# Nanobody recognition of a FAS1-like dehydratase domain

The target is a FAS1-like dehydratase domain-containing protein from Pontibacillus.

Target sequence: MEKWKDAQTDRIPITITRDEVRRFAKGVIEENLIYFDEEKAREQGFEDLPLPVTMPVTFWHYFSIPWLKEVSEPLIHGKQGFEYHHPLICNHTYQGQLILNDVYEKTGSKGTMIFLEHTLNLYSQEELHAEVFTTLILFKKEGV

Starting nanobody, numbered sequentially along the chain: EVQLVESGGGLVQAGGSLRLSCVASGINSGIDFAAWYRQPPGNERDWVATILLFMTLYADSVKGRFTVSRDNAKNTLYLQMNSLEPEDTATYYCWDILKDIWGQGTLVTVSS

This is the structural model for those sequences.
């Protein structure tokens, strides 16, 4: 795993529709009408429906991730963080890029764990709009 | 086309446990963004839990008793239900949020 430190994907275009925002908001039990009604979103100063704060986690689905393709072990979610410089808006196309910033080990009572620290960057016209930080954890195979 | 099939429902006494499975089949069948809902007899469908890749969310009524997990090698979403109560009696459905696909449901009956 350590050989993959600082690896990154290509940038890929990502566009989220209004209906996708509404479905996600329903799936995470969001009640604020800005995620469902364009007029309510515009009253709050948004161009269109903003994406719920956690929605960019779903963007992992768009990537082919070389450093995870050979992983057969279950992946455990550690920390999840977000940094927004601008809100993300539906019907806008962002360029996404996933980066494996760090790989390190911790040993505990249940064995050695490998920590994979990821950043997903989201750009609009070369400007960074959001950063999604995800820690993934897997147990090191015994004897390897 | 992706299909979702729930299983593992049945009759269980209060305080018991069940593990539900939701198996996805078809092309691009991974279950990374999904939810469990339940429909008690004669009532509307209620949210139970959501998984977003690696992040999990639970309804207050099941927090601490239910655990959602998944095994992508088997394209399977699980709902582990512990300390079951008669109020947990319902048909349980899995929902793929991004593909907007529902399973057929599996019945859980909790007797007192």

All structures and binding effects described here come from computation, not from measurement.

## 1. D32N

The replacement D32N, in the nanobody's CDR1, leaves predicted affinity essentially unchanged. Neither Asp32 nor the asparagine that succeeds it keeps a steady contact with the target, so the negative charge appears to matter little here. The starting design remains the incumbent, the best design so far and the basis for the next variant.

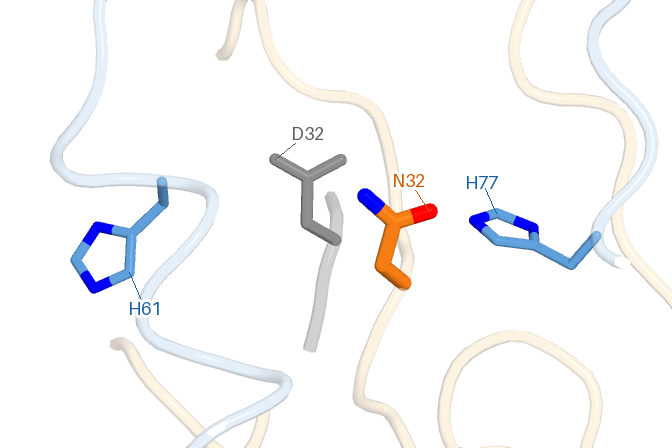
D32N, with the old side chain in gray, the new one in orange, and target residues His61 and His77 in blue. Only one of the repeated predictions is pictured each time, with dashes for its possible hydrogen bonds; the text goes by what most predictions agree on, which may be fewer bonds.

## 2. T50V

With T50V, in CDR2, predicted affinity falls. The binder's Thr50 makes a hydrogen bond to the backbone of Gly27, in a target helix. Valine has nearly the same shape but no hydroxyl, so loss of that bond is a likely cause, although the variant cannot be placed reliably on the target. Thr50 stays.

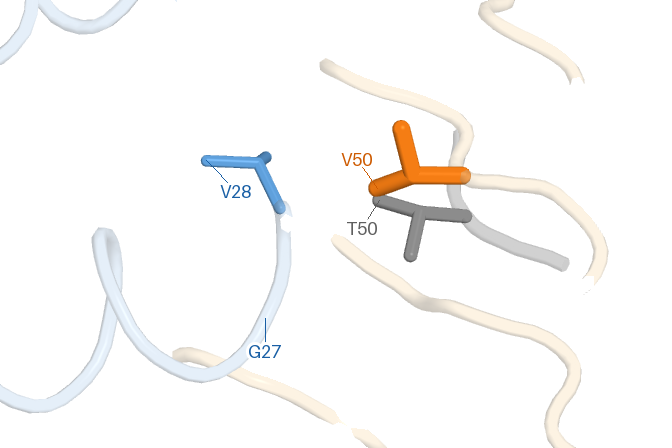
T50V beside target residues Gly27 and Val28.

## 3. F33G

The CDR1 replacement F33G is predicted to diminish binding. In the incumbent, Phe33 rests against the target's helical residues Thr58 and His61. The variant's binding geometry is uncertain, but glycine has no side chain to cover that surface and may also loosen the loop. The phenylalanine is retained.

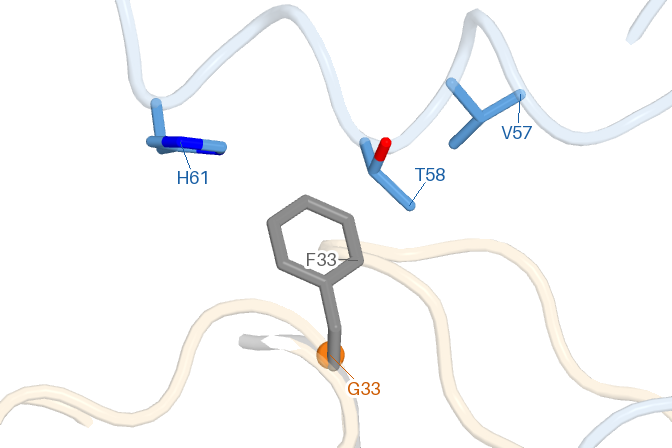
F33G with target residues Val57, Thr58 and His61.

## 4. L57I

Predicted affinity holds level after L57I in CDR2. The binder's Leu57 lies against target Val28, which the isoleucine only grazes, while nearby binder Met55 gains a contact with target Gln80. The small loss and gain may offset each other, and the incumbent stands.

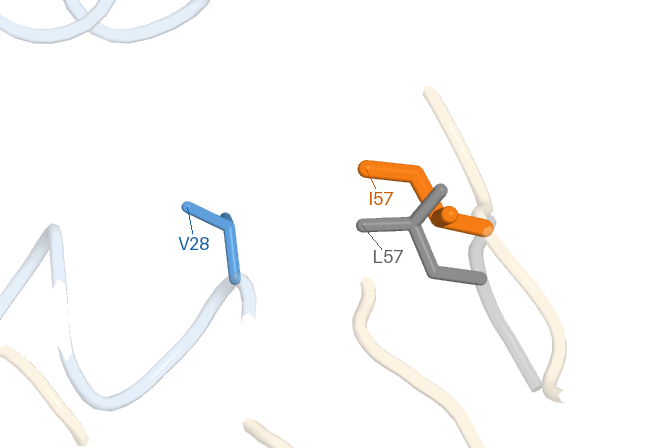
L57I next to target residue Val28.

## 5. I31L

I31L, in CDR1, makes no appreciable difference to predicted affinity. The binder's Ile31 has no persistent contact with the target, which may be why its isomer is tolerated. The modelled variant is too uncertain to show what the leucine does, and it is not carried forward.

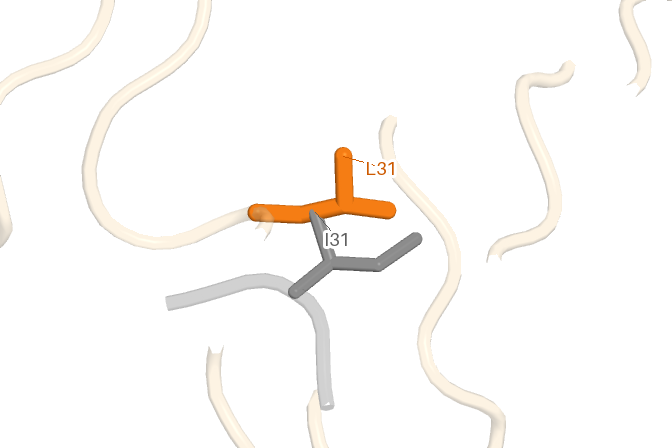
I31L, with no target residue near enough to be drawn.

## 6. I97D

Predicted affinity is lower with I97D in CDR3. The binder's Ile97 meets target Arg23 through both packing and a backbone hydrogen bond. The variant yields no dependable complex, but a short, charged aspartate is plausibly a poor substitute for a hydrophobic side chain, since carboxylates are costly to remove from water. The incumbent is unchanged.

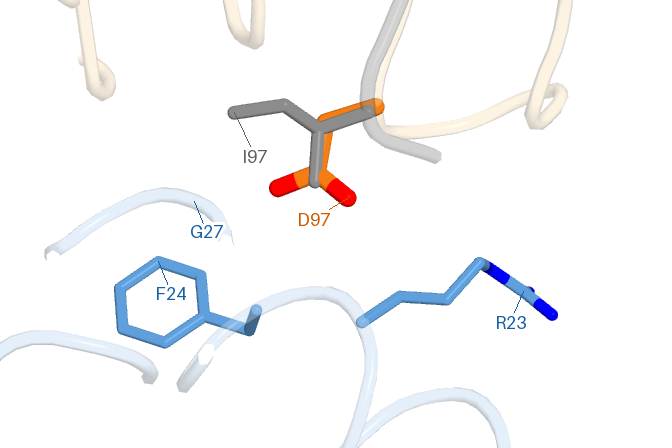
I97D laid onto the earlier design's pose, with target residues Arg23, Phe24 and Gly27.

## 7. L57K

The CDR2 replacement L57K is predicted to boost binding. Where leucine simply leans on target Val28, lysine forms a hydrogen bond to that residue's backbone. Its long, flexible chain ends in an amino group well suited to reaching a carbonyl oxygen, which may account for the gain. Elsewhere, binder Leu53 picks up a contact with target His77, and binder Phe54 loses one with target Leu136. This variant becomes the incumbent.

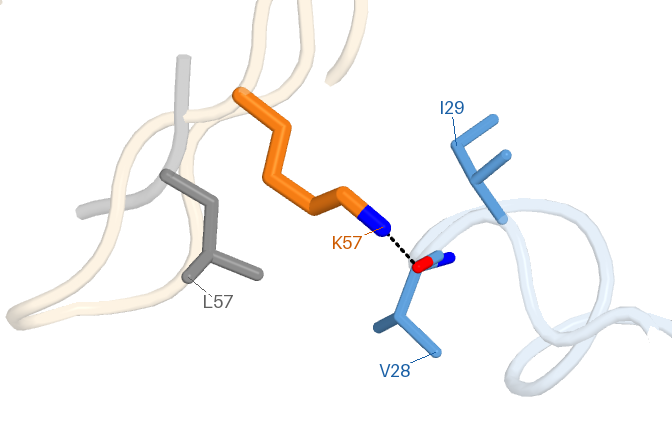
L57K alongside target residues Val28 and Ile29.

## 8. K57F

When K57F puts phenylalanine at the same position, predicted affinity falls. An aromatic hydrocarbon cannot reproduce the hydrogen bond from Lys57 to the backbone of target Val28. That is a reasonable explanation, though the new ring's placement is unresolved. The incumbent keeps Lys57.

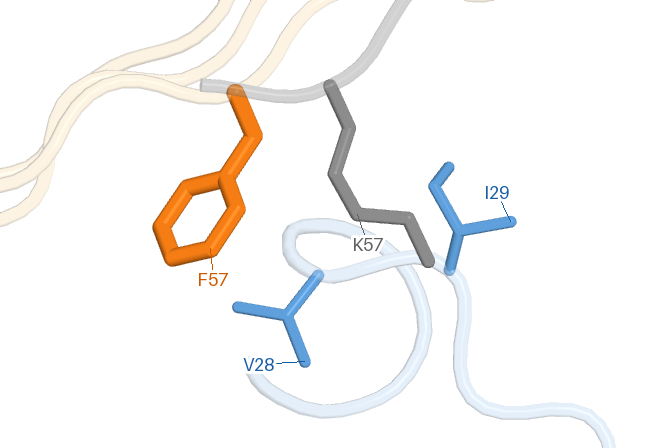
K57F with target residues Val28 and Ile29.

## 9. T50Y

The variant carrying T50Y in CDR2 roughly matches the incumbent in predicted affinity. Tyrosine trades the hydrogen bond to target Gly27 for packing against target Val28, and binder Lys57 loses its bond to the Val28 backbone. Meanwhile, binder Met55 and Ile97 gain contacts with target Gln80 and Phe24, respectively. Added packing seems to compensate for the lost polar interactions without surpassing them, and Thr50 remains.

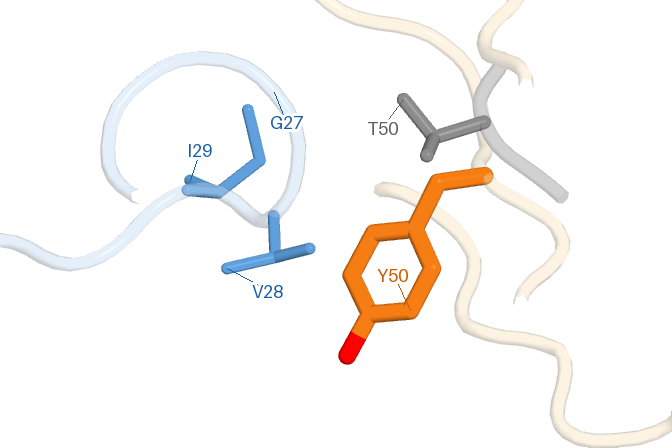
T50Y near target residues Gly27, Val28 and Ile29.

## 10. F54N

Predicted affinity rises with F54N in CDR2. The incumbent's Phe54 lies against His77 and Gln80 in a target strand. Asparagine preserves the His77 contact and adds hydrogen bonds to the backbone of target His77 and Gly78. Available backbone groups on a strand are natural partners for a small amide, which probably suits this site better than a bulky ring. The new incumbent carries F54N and L57K.

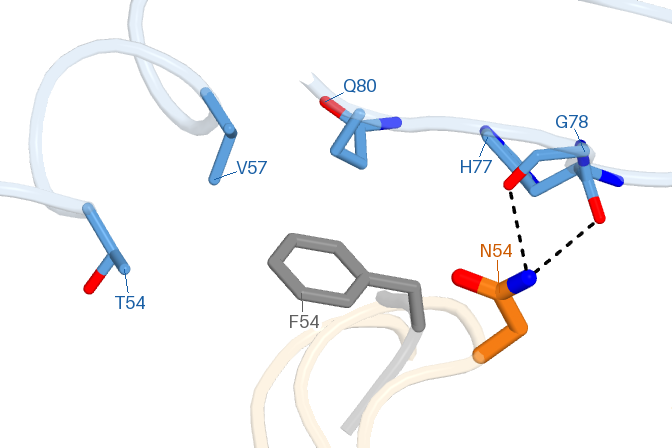
F54N among target residues Thr54, Val57, His77, Gly78 and Gln80.

## 11. D100R

After D100R in CDR3, predicted affinity is far lower. The binder's Asp100 sits against target Arg23, so the replacement puts a positive charge where a negative one adjoined the arginine. Repulsion and added bulk are likely causes, though no trustworthy arrangement of the variant emerges to confirm them. Asp100 is kept.

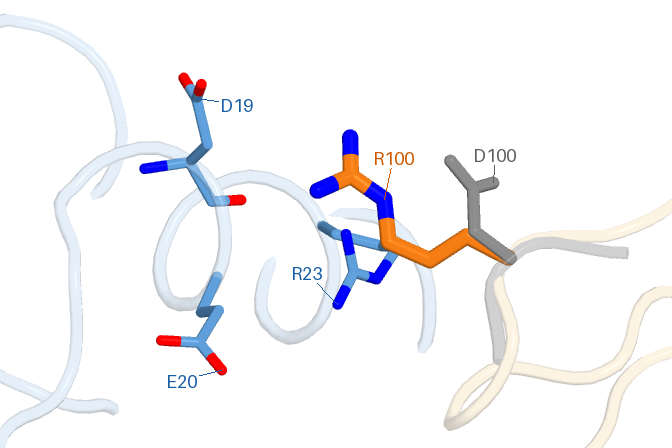
D100R laid onto the earlier design's pose, with target residues Asp19, Glu20 and Arg23.

## 12. M55H

M55H, in CDR2, is predicted to diminish binding sharply. The incumbent's Met55 touches target Gln80, and a rigid, polar histidine may fit poorly in space occupied by flexible methionine. The variant's contacts cannot be assigned, however, and this modest interaction does not explain so large a loss. The replacement is dropped.

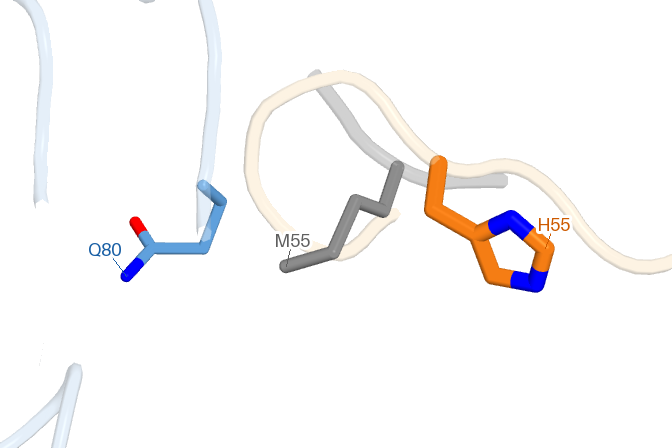
M55H beside target residue Gln80.

## 13. I97T

Predicted affinity falls steeply with I97T in CDR3. In the current incumbent, Ile97 nestles against target Arg23, Phe24 and Gly27 while keeping its backbone hydrogen bond to Arg23. Threonine is similarly branched but smaller and more polar. Although the variant's placement is doubtful, this result and I97D together suggest that the helix favors a substantial nonpolar partner. The incumbent stands.

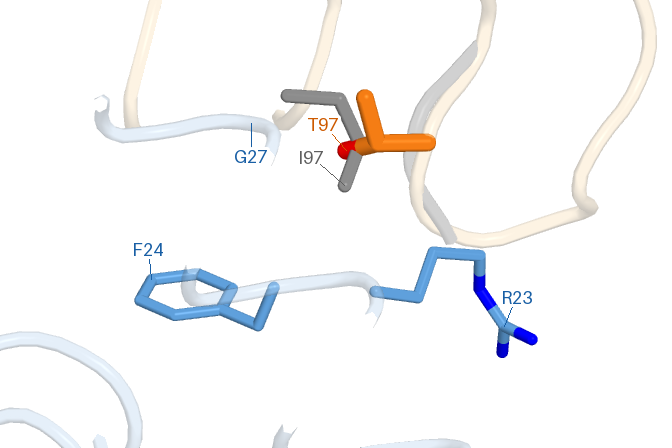
I97T laid onto the earlier design's pose, with target residues Arg23, Phe24 and Gly27.

## 14. T50A

The CDR2 replacement T50A gives much lower predicted affinity. Alanine forfeits the hydrogen bond to the target's Gly27 backbone and only brushes Gly27 and Val28. A new contact between binder Met55 and target Phe82 does not make up the difference. Position 50 apparently needs either threonine's hydrogen bond or compensating bulk such as tyrosine's, and neither alanine nor valine supplies these. Thr50 is retained.

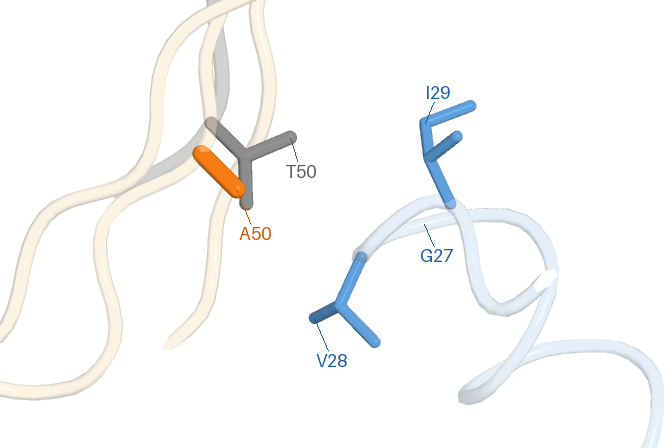
T50A with target residues Gly27, Val28 and Ile29.

## 15. I97F

With I97F in CDR3, predicted affinity is far higher. The backbone hydrogen bond to target Arg23 survives, while the packing shifts from target Arg23, Phe24 and Gly27 to Phe24, Gly27 and Val28. A glycine leaves a shallow hollow on a helix, and the broad ring probably covers this one and its hydrophobic rim more fully than isoleucine does. That reading also fits the losses with aspartate and threonine. I97F joins F54N and L57K in the incumbent.

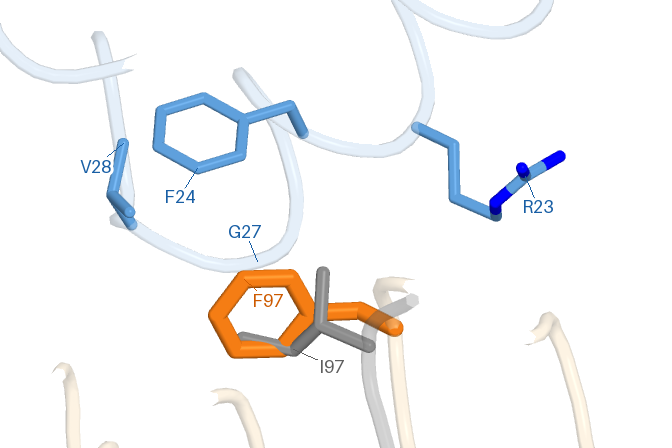
I97F with target residues Arg23, Phe24, Gly27 and Val28.

## 16. S29A

S29A, in CDR1, leaves predicted affinity about where it was. Neither serine nor alanine at this binder position engages the target consistently, so the hydroxyl seems dispensable. The replacement is not adopted.

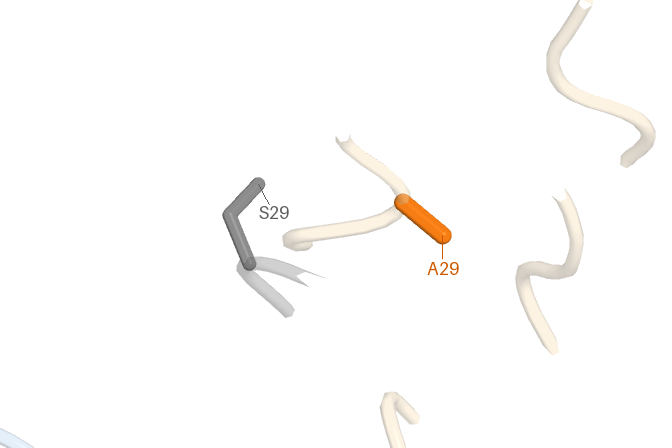
S29A, with the old binder laid onto the new pose and no target residue close enough to be drawn.

## The resulting design and what the target favors

The best design overall combines F54N, L57K and I97F. Its predicted affinity is far higher than that of the starting nanobody, and its interface is modelled with confidence.

Final sequence: EVQLVESGGGLVQAGGSLRLSCVASGINSGIDFAAWYRQPPGNERDWVATILLNMTKYADSVKGRFTVSRDNAKNTLYLQMNSLEPEDTATYYCWDFLKDIWGQGTLVTVSS

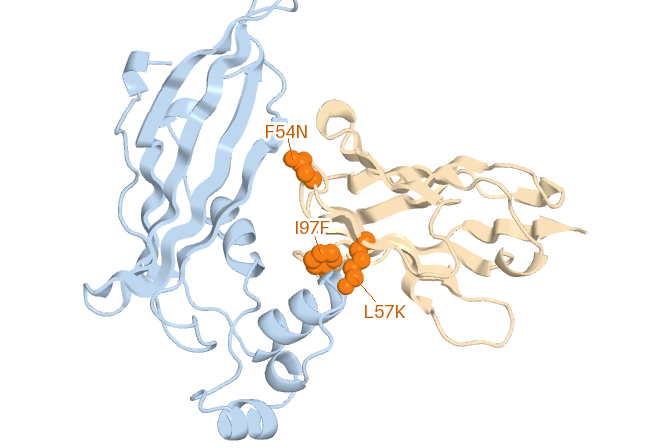
The whole final complex, with the target in pale blue, the binder in pale orange, and the side chains introduced by F54N, L57K and I97F as orange spheres.

The predictions favor broad nonpolar coverage of the target's helical surface from Arg23 to Val28. Phenylalanine is the best residue tried at binder position 97, where it covers target Phe24, Gly27 and Val28. Binder Trp95 and Leu52 share this surface, and framework Trp47 meets target Ile29 beside it, although these three were never varied. Target Arg23 also has polar partners: backbone hydrogen bonds with binder Phe97 and Leu98, and a salt bridge with Asp100, which argues for an acidic side chain there. The other helical patch, at target Val57 and Thr58, appears to need the bulk of binder Phe33, with Leu53 and Leu98 alongside.

In CDR2, the predictions favor side chains that can hydrogen bond to the target's backbone: Thr50 to Gly27, and Asn54 to the strand at His77. Lysine is preferred at binder position 57, though its bond to target Val28 is not a steady feature of the final model. Binder Met55 likewise lacks a steady final contact, yet is strongly favored over histidine.

The changes to avoid, by these predictions, are small polar or acidic residues at binder position 97, arginine at 100, glycine at 33, small nonpolar residues at 50, histidine at 55 and phenylalanine at 57. Conservative replacements at 29, 31 and 32 offer no computed advantage. The predicted gains come from giving the target's accessible backbone polar partners and its hydrophobic helix face an aromatic one.